The target is the SecY-interacting protein Syd from a Gammaproteobacteria bacterium.

Target sequence: MKELGTFVEATLQMYPTLWSVYDSNWRSPCEVGDPVEHNGAFAVPWRPSERFGADDFNGLERAFEAKIHPSVKDFYGMYWSGCLEAEAEEGHVSLILLWNPEDRDRLLENLIGHALTQKRTRTPLSIFFACTEPESNLYLAVNNSSGEVQLERPGYKPLRTVADSLANFLSRLKPAAPYLHPERSGLRSLFVR

Starting minibinder sequence: SKKEVKKLVKELKKKFSGAPKLVFGNTADKALDDYLLGLISEEEALRIINKTEKKFEEVEKEK

Backbone model:
Amino acid sequence: MKELGTFVEATLQMYPTLWSVYDSNWRSPCEVGDPVEHNGAFAVPWRPSERFGADDFNGLERAFEAKIHPSVKDFYGMYWSGCLEAEAEEGHVSLILLWNPEDRDRLLENLIGHALTQKRTRTPLSIFFACTEPESNLYLAVNNSSGEVQLERPGYKPLRTVADSLANFLSRLKPAAPYLHPERSGLRSLFVR
Amino acid sequence: SKKEVKKLVKELKKKFSGAPKLVFGNTADKALDDYLLGLISEEEALRIINKTEKKFEEVEKEK
Repeated sequence: MKELGTFVEATLQMYPTLWSVYDSNWRSPCEVGDPVEHNGAFAVPWRPSERFGADDFNGLERAFEAKIHPSVKDFYGMYWSGCLEAEAEEGHVSLILLWNPEDRDRLLENLIGHALTQKRTRTPLSIFFACTEPESNLYLAVNNSSGEVQLERPGYKPLRTVADSLANFLSRLKPAAPYLHPERSGLRSLFVR
Repeated sequence: SKKEVKKLVKELKKKFSGAPKLVFGNTADKALDDYLLGLISEEEALRIINKTEKKFEEVEKEK
């Protein structure tokens, strides 16, 4: 998915190294250095790392009795990564990517849970891929039949369509400051080298 | 304590599934990360986590 690749490159031009809270029990192939102590905790540096091979969507496809839209498979399959922050015309976007293989397994289980809820409520199948602001309950999903990107809220019908495709949506994104970034109070020392 | 807040977030997230887990889990995880790195107080982290639980409960009532 070249549009995601272009966005990742743009992000890394502005923020060459990204940071997350370190957990020795929750490691990622995308980590690129040793943890650094900050305020009695640790942070680990990372950069999005290309993935190879295909993910197993068979469980989700059996639950839906339908194939998953190829754009979703391409999106989740491309990187090991933490979340990536962006700005769209519609506001702030936090792209949900896969940190490690256990995170992938948890995401697939969560997508199945979402799908089963949609089946019970006779809501068309969608596959979420992004949050908005941290305290917002709005999220973004791909309509599985049309491939359109739509804005959703838990417990409601889709609010509106925001793009014709995931690729089109991603092509409009601009990088936003990572959640942990140098100008954020108390983190400056992570970036001084 | 950092252990207590980590446990609270872990237990809260067990209640979530589907889109609620995506949305409310993200909020709780970010509050925990901020607290662990000293960017917010324990009181502020707990305020955010408790507010997130209330929002989840409101969504469940509307089903």

All structures and effects on binding described here are computational predictions, not measurements.

The first mutant, A19V+K30L, is predicted to bind far more weakly than the starting design, which remains the parent sequence. In the parent, binder Ala19 rests against target Tyr139 and Pro154, while binder Lys30 forms a salt bridge with target Glu85. The mutant has no reliably modelled placement. Crowding by the branched valine and loss of the charge pair are both plausible causes.

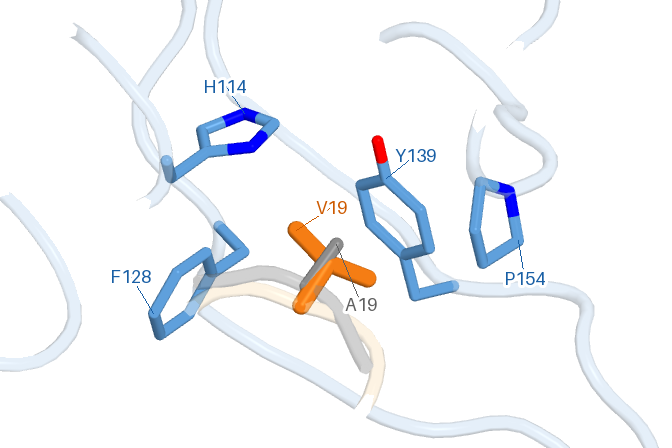
A19V beside target His114, Phe128, Tyr139 and Pro154, with the old side chain gray, the new one orange and target residues blue. Only one of the repeated predictions is pictured each time, with dashes for its possible hydrogen bonds; only those that persist from model to model count as bonds in the text.

The binder next receives K30Y+K51F, and the predicted outcome is a decline in binding. Binder Tyr30 keeps the packing against target Pro134 and Tyr179, but trades the salt bridge for hydrogen bonds to Glu85 and Ser94. Binder Phe51 gives up the salt bridge to target Glu135, and binder Asp34 loses its polar links to target Tyr179 and Arg184. Neither edit is kept.

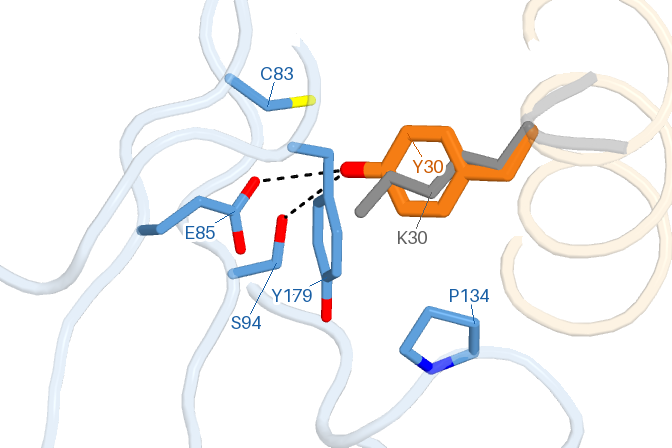
K30Y with target Glu85, Ser94, Pro134 and Tyr179.

When S17T+L37Y is examined, modelled binding is greatly diminished, and the parent sequence stands. Binder residue 17 only grazes the target in either form. Binder Leu37 nestles among target Val21, His38, Leu180 and Leu187, whereas Tyr37 packs only against Ala41, and binder Lys2, Asp33 and Asp34 also lose contacts. The larger, more polar ring probably suits this mostly nonpolar patch poorly.

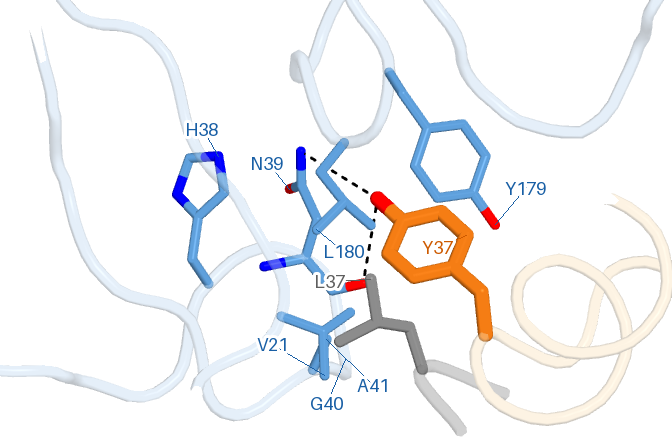
L37Y with target Val21, His38, Ala41 and Leu180.

With A19F+K21P, the computed complex seems much more loosely bound, and the mutant is dropped. Binder Phe19 retains target Pro154 but not Tyr139, which also parts from binder Leu22, although binder Pro20 gains packing there. Binder Pro21 meets target Asn110 as the lysine did. The bulky ring may displace this end of the second helix, and proline, lacking a backbone NH, may distort it.

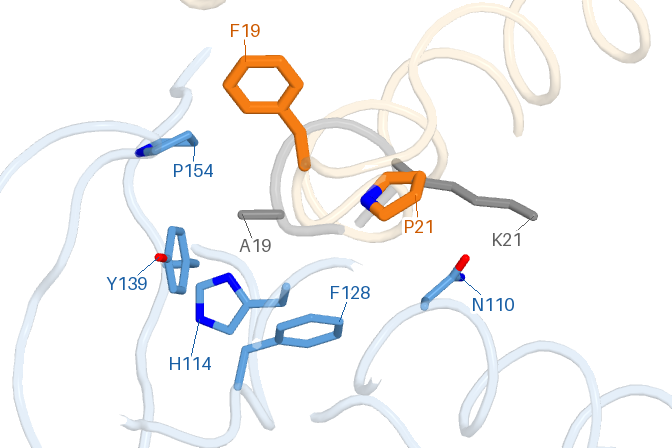
A19F+K21P with target Asn110, Phe128, Tyr139 and Pro154.

For N26V+K30M, the direction of predicted binding is downward, so the parent sequence is retained. Binder Val26 lies against target Cys131, as asparagine did. Binder Met30 preserves the packing with target Pro134 and Tyr179 and adds a backbone hydrogen bond to the latter, but cannot pair with Glu85. This suggests that a long side chain alone does not replace the lysine's charge.

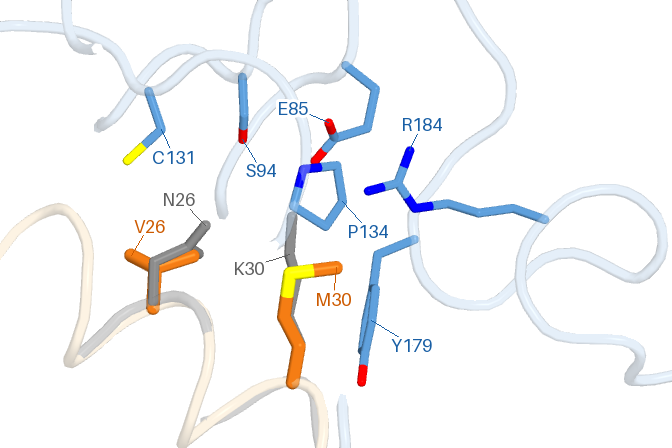
N26V+K30M with target Glu85, Cys131, Pro134 and Tyr179.

The T27N+E62L mutant is expected to bind the target far worse and is set aside. In the parent, binder Thr27 hydrogen bonds to the backbone of target Pro134 and leans on Glu135, while binder Glu62 only brushes target Tyr156. The mutant cannot be placed with confidence. Asparagine may miss the threonine's hydrogen-bond geometry, but a cost from E62L is also possible.

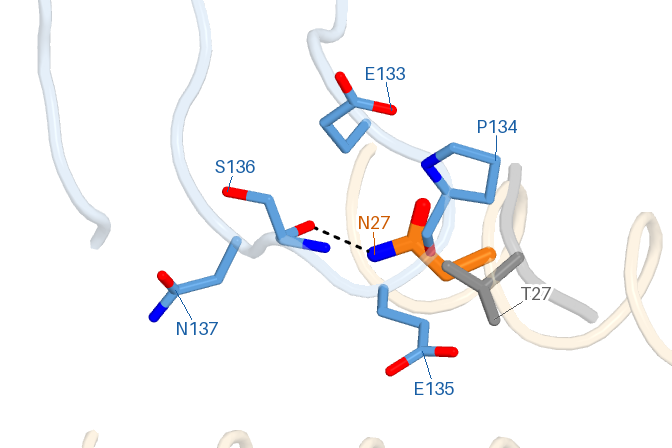
T27N beside the target loop from Glu133 to Asn137.

Against the parent sequence, the D34S+L39I mutant is predicted to bind more tightly, and it becomes the new parent. Binder Ser34 gives up the aspartate's hydrogen bond to target Tyr179 and salt bridge to Arg184. Binder residue 39 shifts from target Arg184 and Leu187 to Leu180. Elsewhere, binder Leu37 gains target Ala43 and binder Arg47 pairs with target Glu135, while binder Lys30 leaves target Pro134. A resettling of the interface may outweigh the lost contacts, though neither edit can be credited alone.

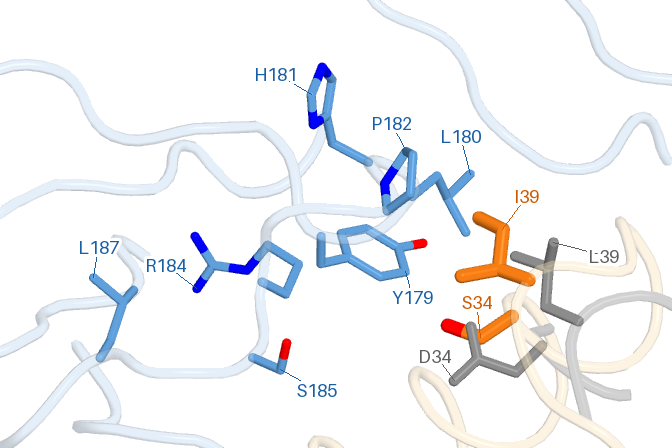
D34S+L39I with target Tyr179, Leu180, Arg184 and Leu187.

The edits L22E+K51F are then made, and the computed outcome is essentially no change in binding, so they are not adopted. Binder Glu22 keeps the leucine's packing against target Ile96 and Phe128, loses Cys131 and Tyr139, and gains a salt bridge to Arg106 and a hydrogen bond to Asn110. Binder Phe51 lies against target Glu135 instead of pairing with it. Polar partners beside the hydrophobic patch may compensate for the lost packing.

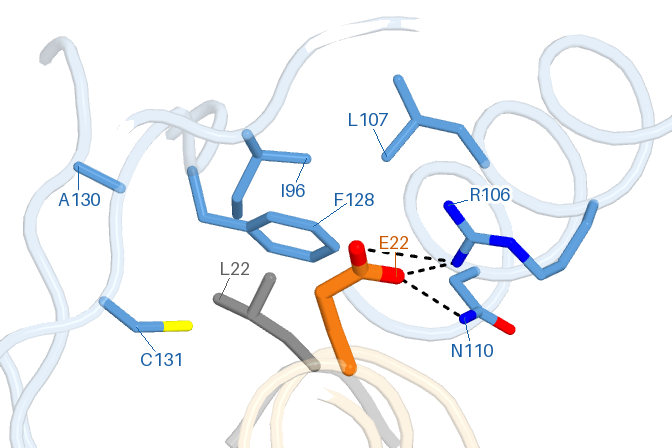
L22E with target Ile96, Arg106, Asn110 and Phe128.

Here D33W+R47N is examined, and predicted binding is sharply diminished, leaving the parent sequence in place. In the parent, binder Asp33 sits against target Val21 and binder Arg47 pairs with target Glu135. No dependable arrangement emerges for the mutant. Tryptophan may be too large for the site, and the short, neutral asparagine cannot reproduce the salt bridge.

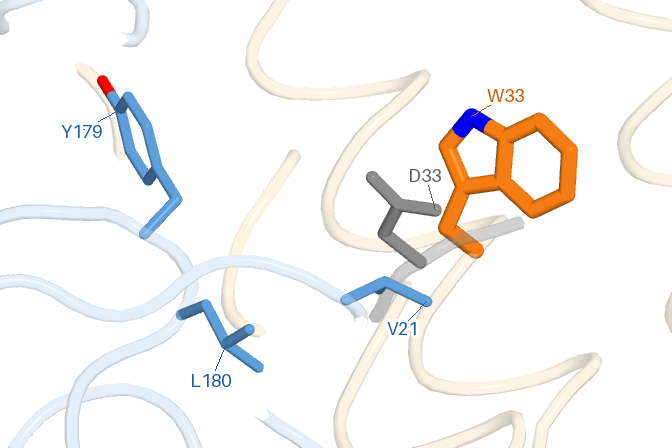
D33W with target Val21, Tyr179 and Leu180.

With L22I+D33F, the modelled complex seems far more loosely bound, and both edits are discarded. The binder's position is uncertain, so new contacts cannot be assigned. A second aromatic replacement for binder Asp33 again hints at limited room near target Val21. Isoleucine, which branches close to the backbone, may also fit target Ile96 and Phe128 less well than binder Leu22 does.

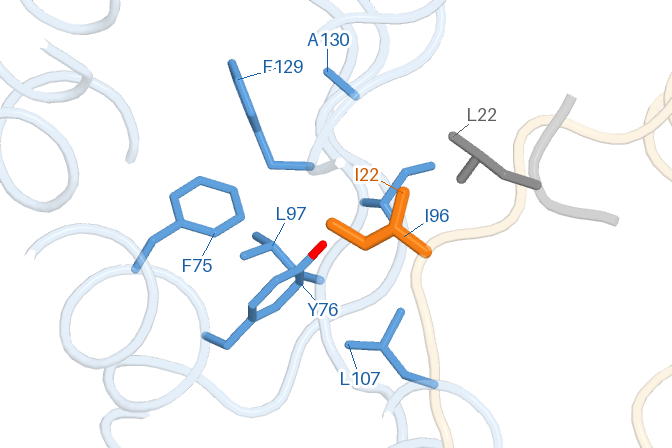
L22I, overlaid on the parent's pose, with target Ile96, Leu97, Leu107 and Ala130.

For Y35E+L37V, expected binding moves steeply downward, and the parent sequence is unchanged. In the parent, binder Tyr35 hardly reaches target Asn39, whereas binder Leu37 contacts target Val21, His38, Ala43 and Leu180. The mutant yields no trustworthy complex. Valine may be too short to span that patch, although removing the tyrosine could also disturb the binder's own fold.

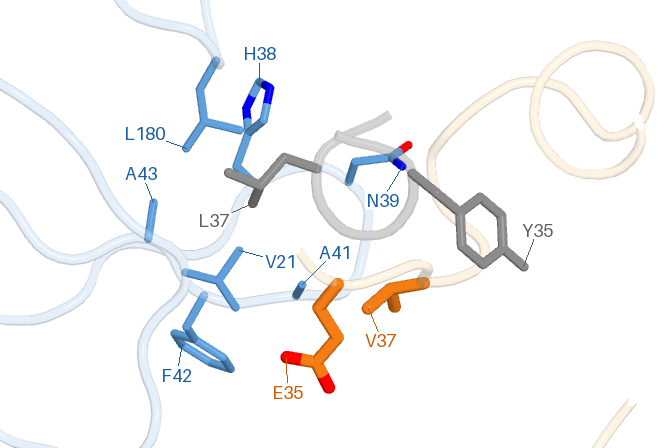
Y35E+L37V, overlaid on the parent's pose, with target Val21, His38, Asn39, Ala43 and Leu180.

The P20D+K30Q mutant is predicted to bind the target worse and is not carried forward. Binder Asp20 largely loses the proline's contact with target Pro154. Binder Gln30 still meets target Tyr179, but lacks the parent lysine's salt bridge to Glu85 and hydrogen bond to Ser94. New packing by binder Ala19 and Val23 apparently does not make up the difference.

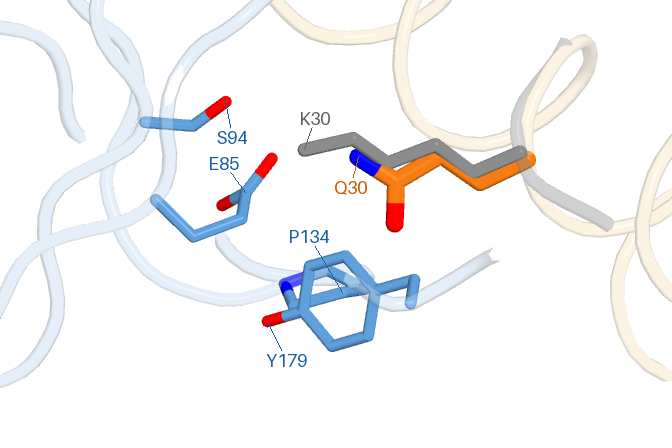
K30Q with target Glu85, Ser94, Pro134 and Tyr179.

Compared with the parent sequence, D33F+E62I is computed to bind far more weakly and is rejected. The edits replace binder Asp33, next to target Val21, and binder Glu62, which in this parent hydrogen bonds to target Tyr156. The mutant's placement is unresolved. The result fits a penalty for bulk at position 33, but isoleucine also cannot supply the glutamate's hydrogen bond.

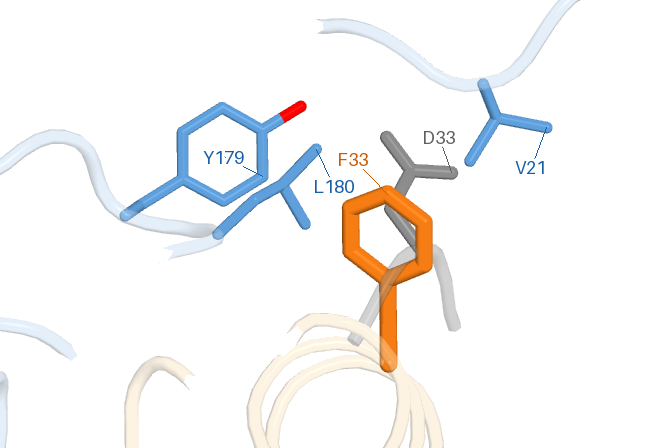
D33F, overlaid on the parent's pose, with target Val21, Tyr179 and Leu180.

The binder is next given A19Y+E62I, and the outcome is a large decline in predicted binding, so the parent sequence stays. Binder Tyr19 adds target His114 and Phe128 to the alanine's contacts, but binder Leu22 loses target Tyr139, as it did alongside Phe19. Binder Ile62 exchanges the hydrogen bond for packing against target Gly155 and Tyr156. The ring at position 19 may gain its contacts at the expense of its neighbors' fit.

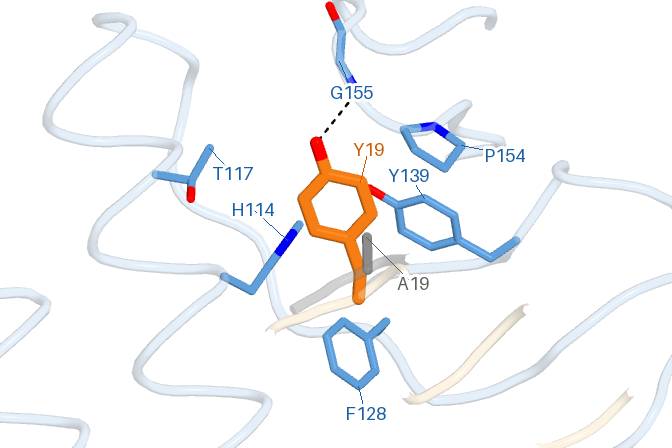
A19Y with target His114, Phe128, Tyr139 and Pro154.

When K51E+K55A is examined, modelled binding is essentially unaffected, and the edits are not taken up. Binder Lys51 forms a salt bridge with target Glu135 and binder Lys55 hydrogen bonds to that residue's backbone, while neither replacement holds a lasting contact. These flexible lysines on the third helix therefore appear to contribute little.

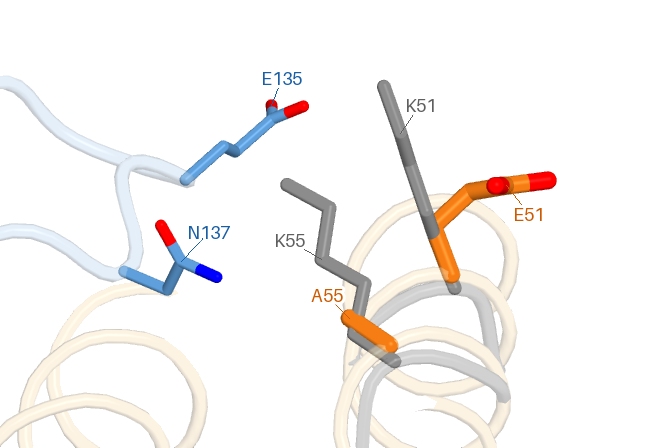
K51E+K55A with target Glu135 and Asn137.

With E11K+K21A, the predicted complex seems more tightly bound, and this mutant becomes the parent sequence. Binder residue 11 makes no consistent target contact in either form, and binder Ala21 meets target Asn110 as the lysine did. Binder Asp33 gains target Leu180, but binder Lys51 loses its salt bridge and binder Lys13 approaches the like-charged target Arg106. These contacts do not readily explain the gain, to which alanine's preference for helices may contribute.

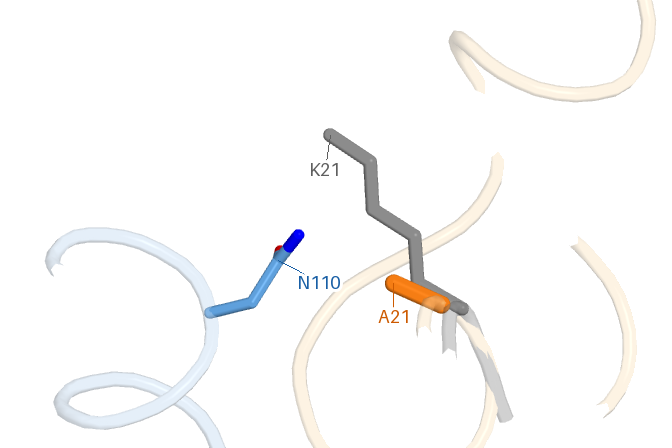
K21A with target Asn110.

For P20L+K30G, the direction of computed binding is downward, and the edits are left out. Binder Leu20 maintains the contact with target Pro154, but binder Gly30 loses the lysine's interactions with target Glu85, Ser94, Pro134 and Tyr179. Binder Ile39 and Val59 also lose packing, although Lys51 regains its salt bridge. Removal of the Lys30 side chain is the likelier cause, and glycine may also loosen the helix.

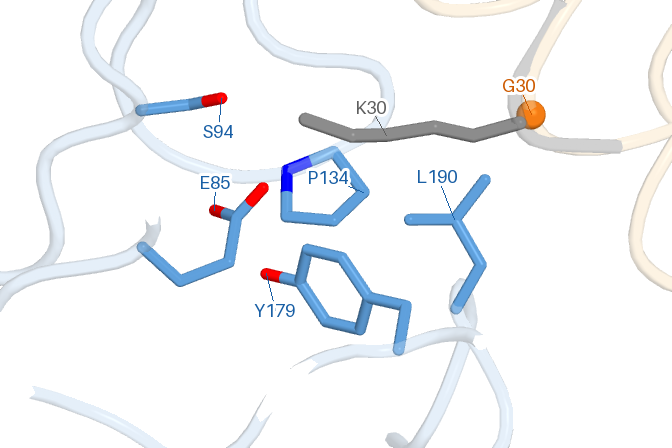
K30G with target Glu85, Ser94, Pro134 and Tyr179.

The best design overall carries E11K+K21A+D34S+L39I. It is predicted to bind far better than the starting design, with a confidently modelled interface.

Final sequence: SKKEVKKLVKKLKKKFSGAPALVFGNTADKALDSYLLGIISEEEALRIINKTEKKFEEVEKEK

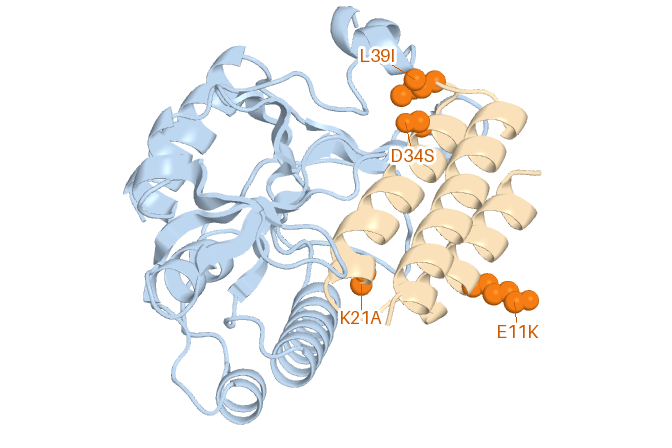
The final complex, with the target pale blue, the binder pale orange and the side chains changed by E11K+K21A+D34S+L39I as orange spheres.

The predictions favor a binder that engages Syd mainly through its second helix. At one end, they favor a small Ala19 against target Tyr139 and Pro154, with Pro20 and Val23 packing alongside. Binder Leu22 covers target Ile96 and Phe128, where a glutamate that reaches Arg106 also appears tolerated. In the middle, binder Thr27 supplies a hydrogen bond to the target backbone, and position 30 favors a long, positive side chain that pairs with target Glu85, since every mutant lacking Lys30 fares worse. At the other end, binder Leu37 suits the patch around target Val21 and Leu180. The binder pairs Ser34 with Ile39 and Lys11 with Ala21 each improve predicted binding, whereas Lys51 and Lys55 seem dispensable.

The predictions disfavor larger residues at binder position 19, neutral residues at 30, aromatic rings at 33, and tyrosine or valine at 37. Mutants with a hydrophobic replacement for binder Glu62 also fare poorly. Because every mutant carries two edits, these preferences are inferences, best supported where several different mutants agree.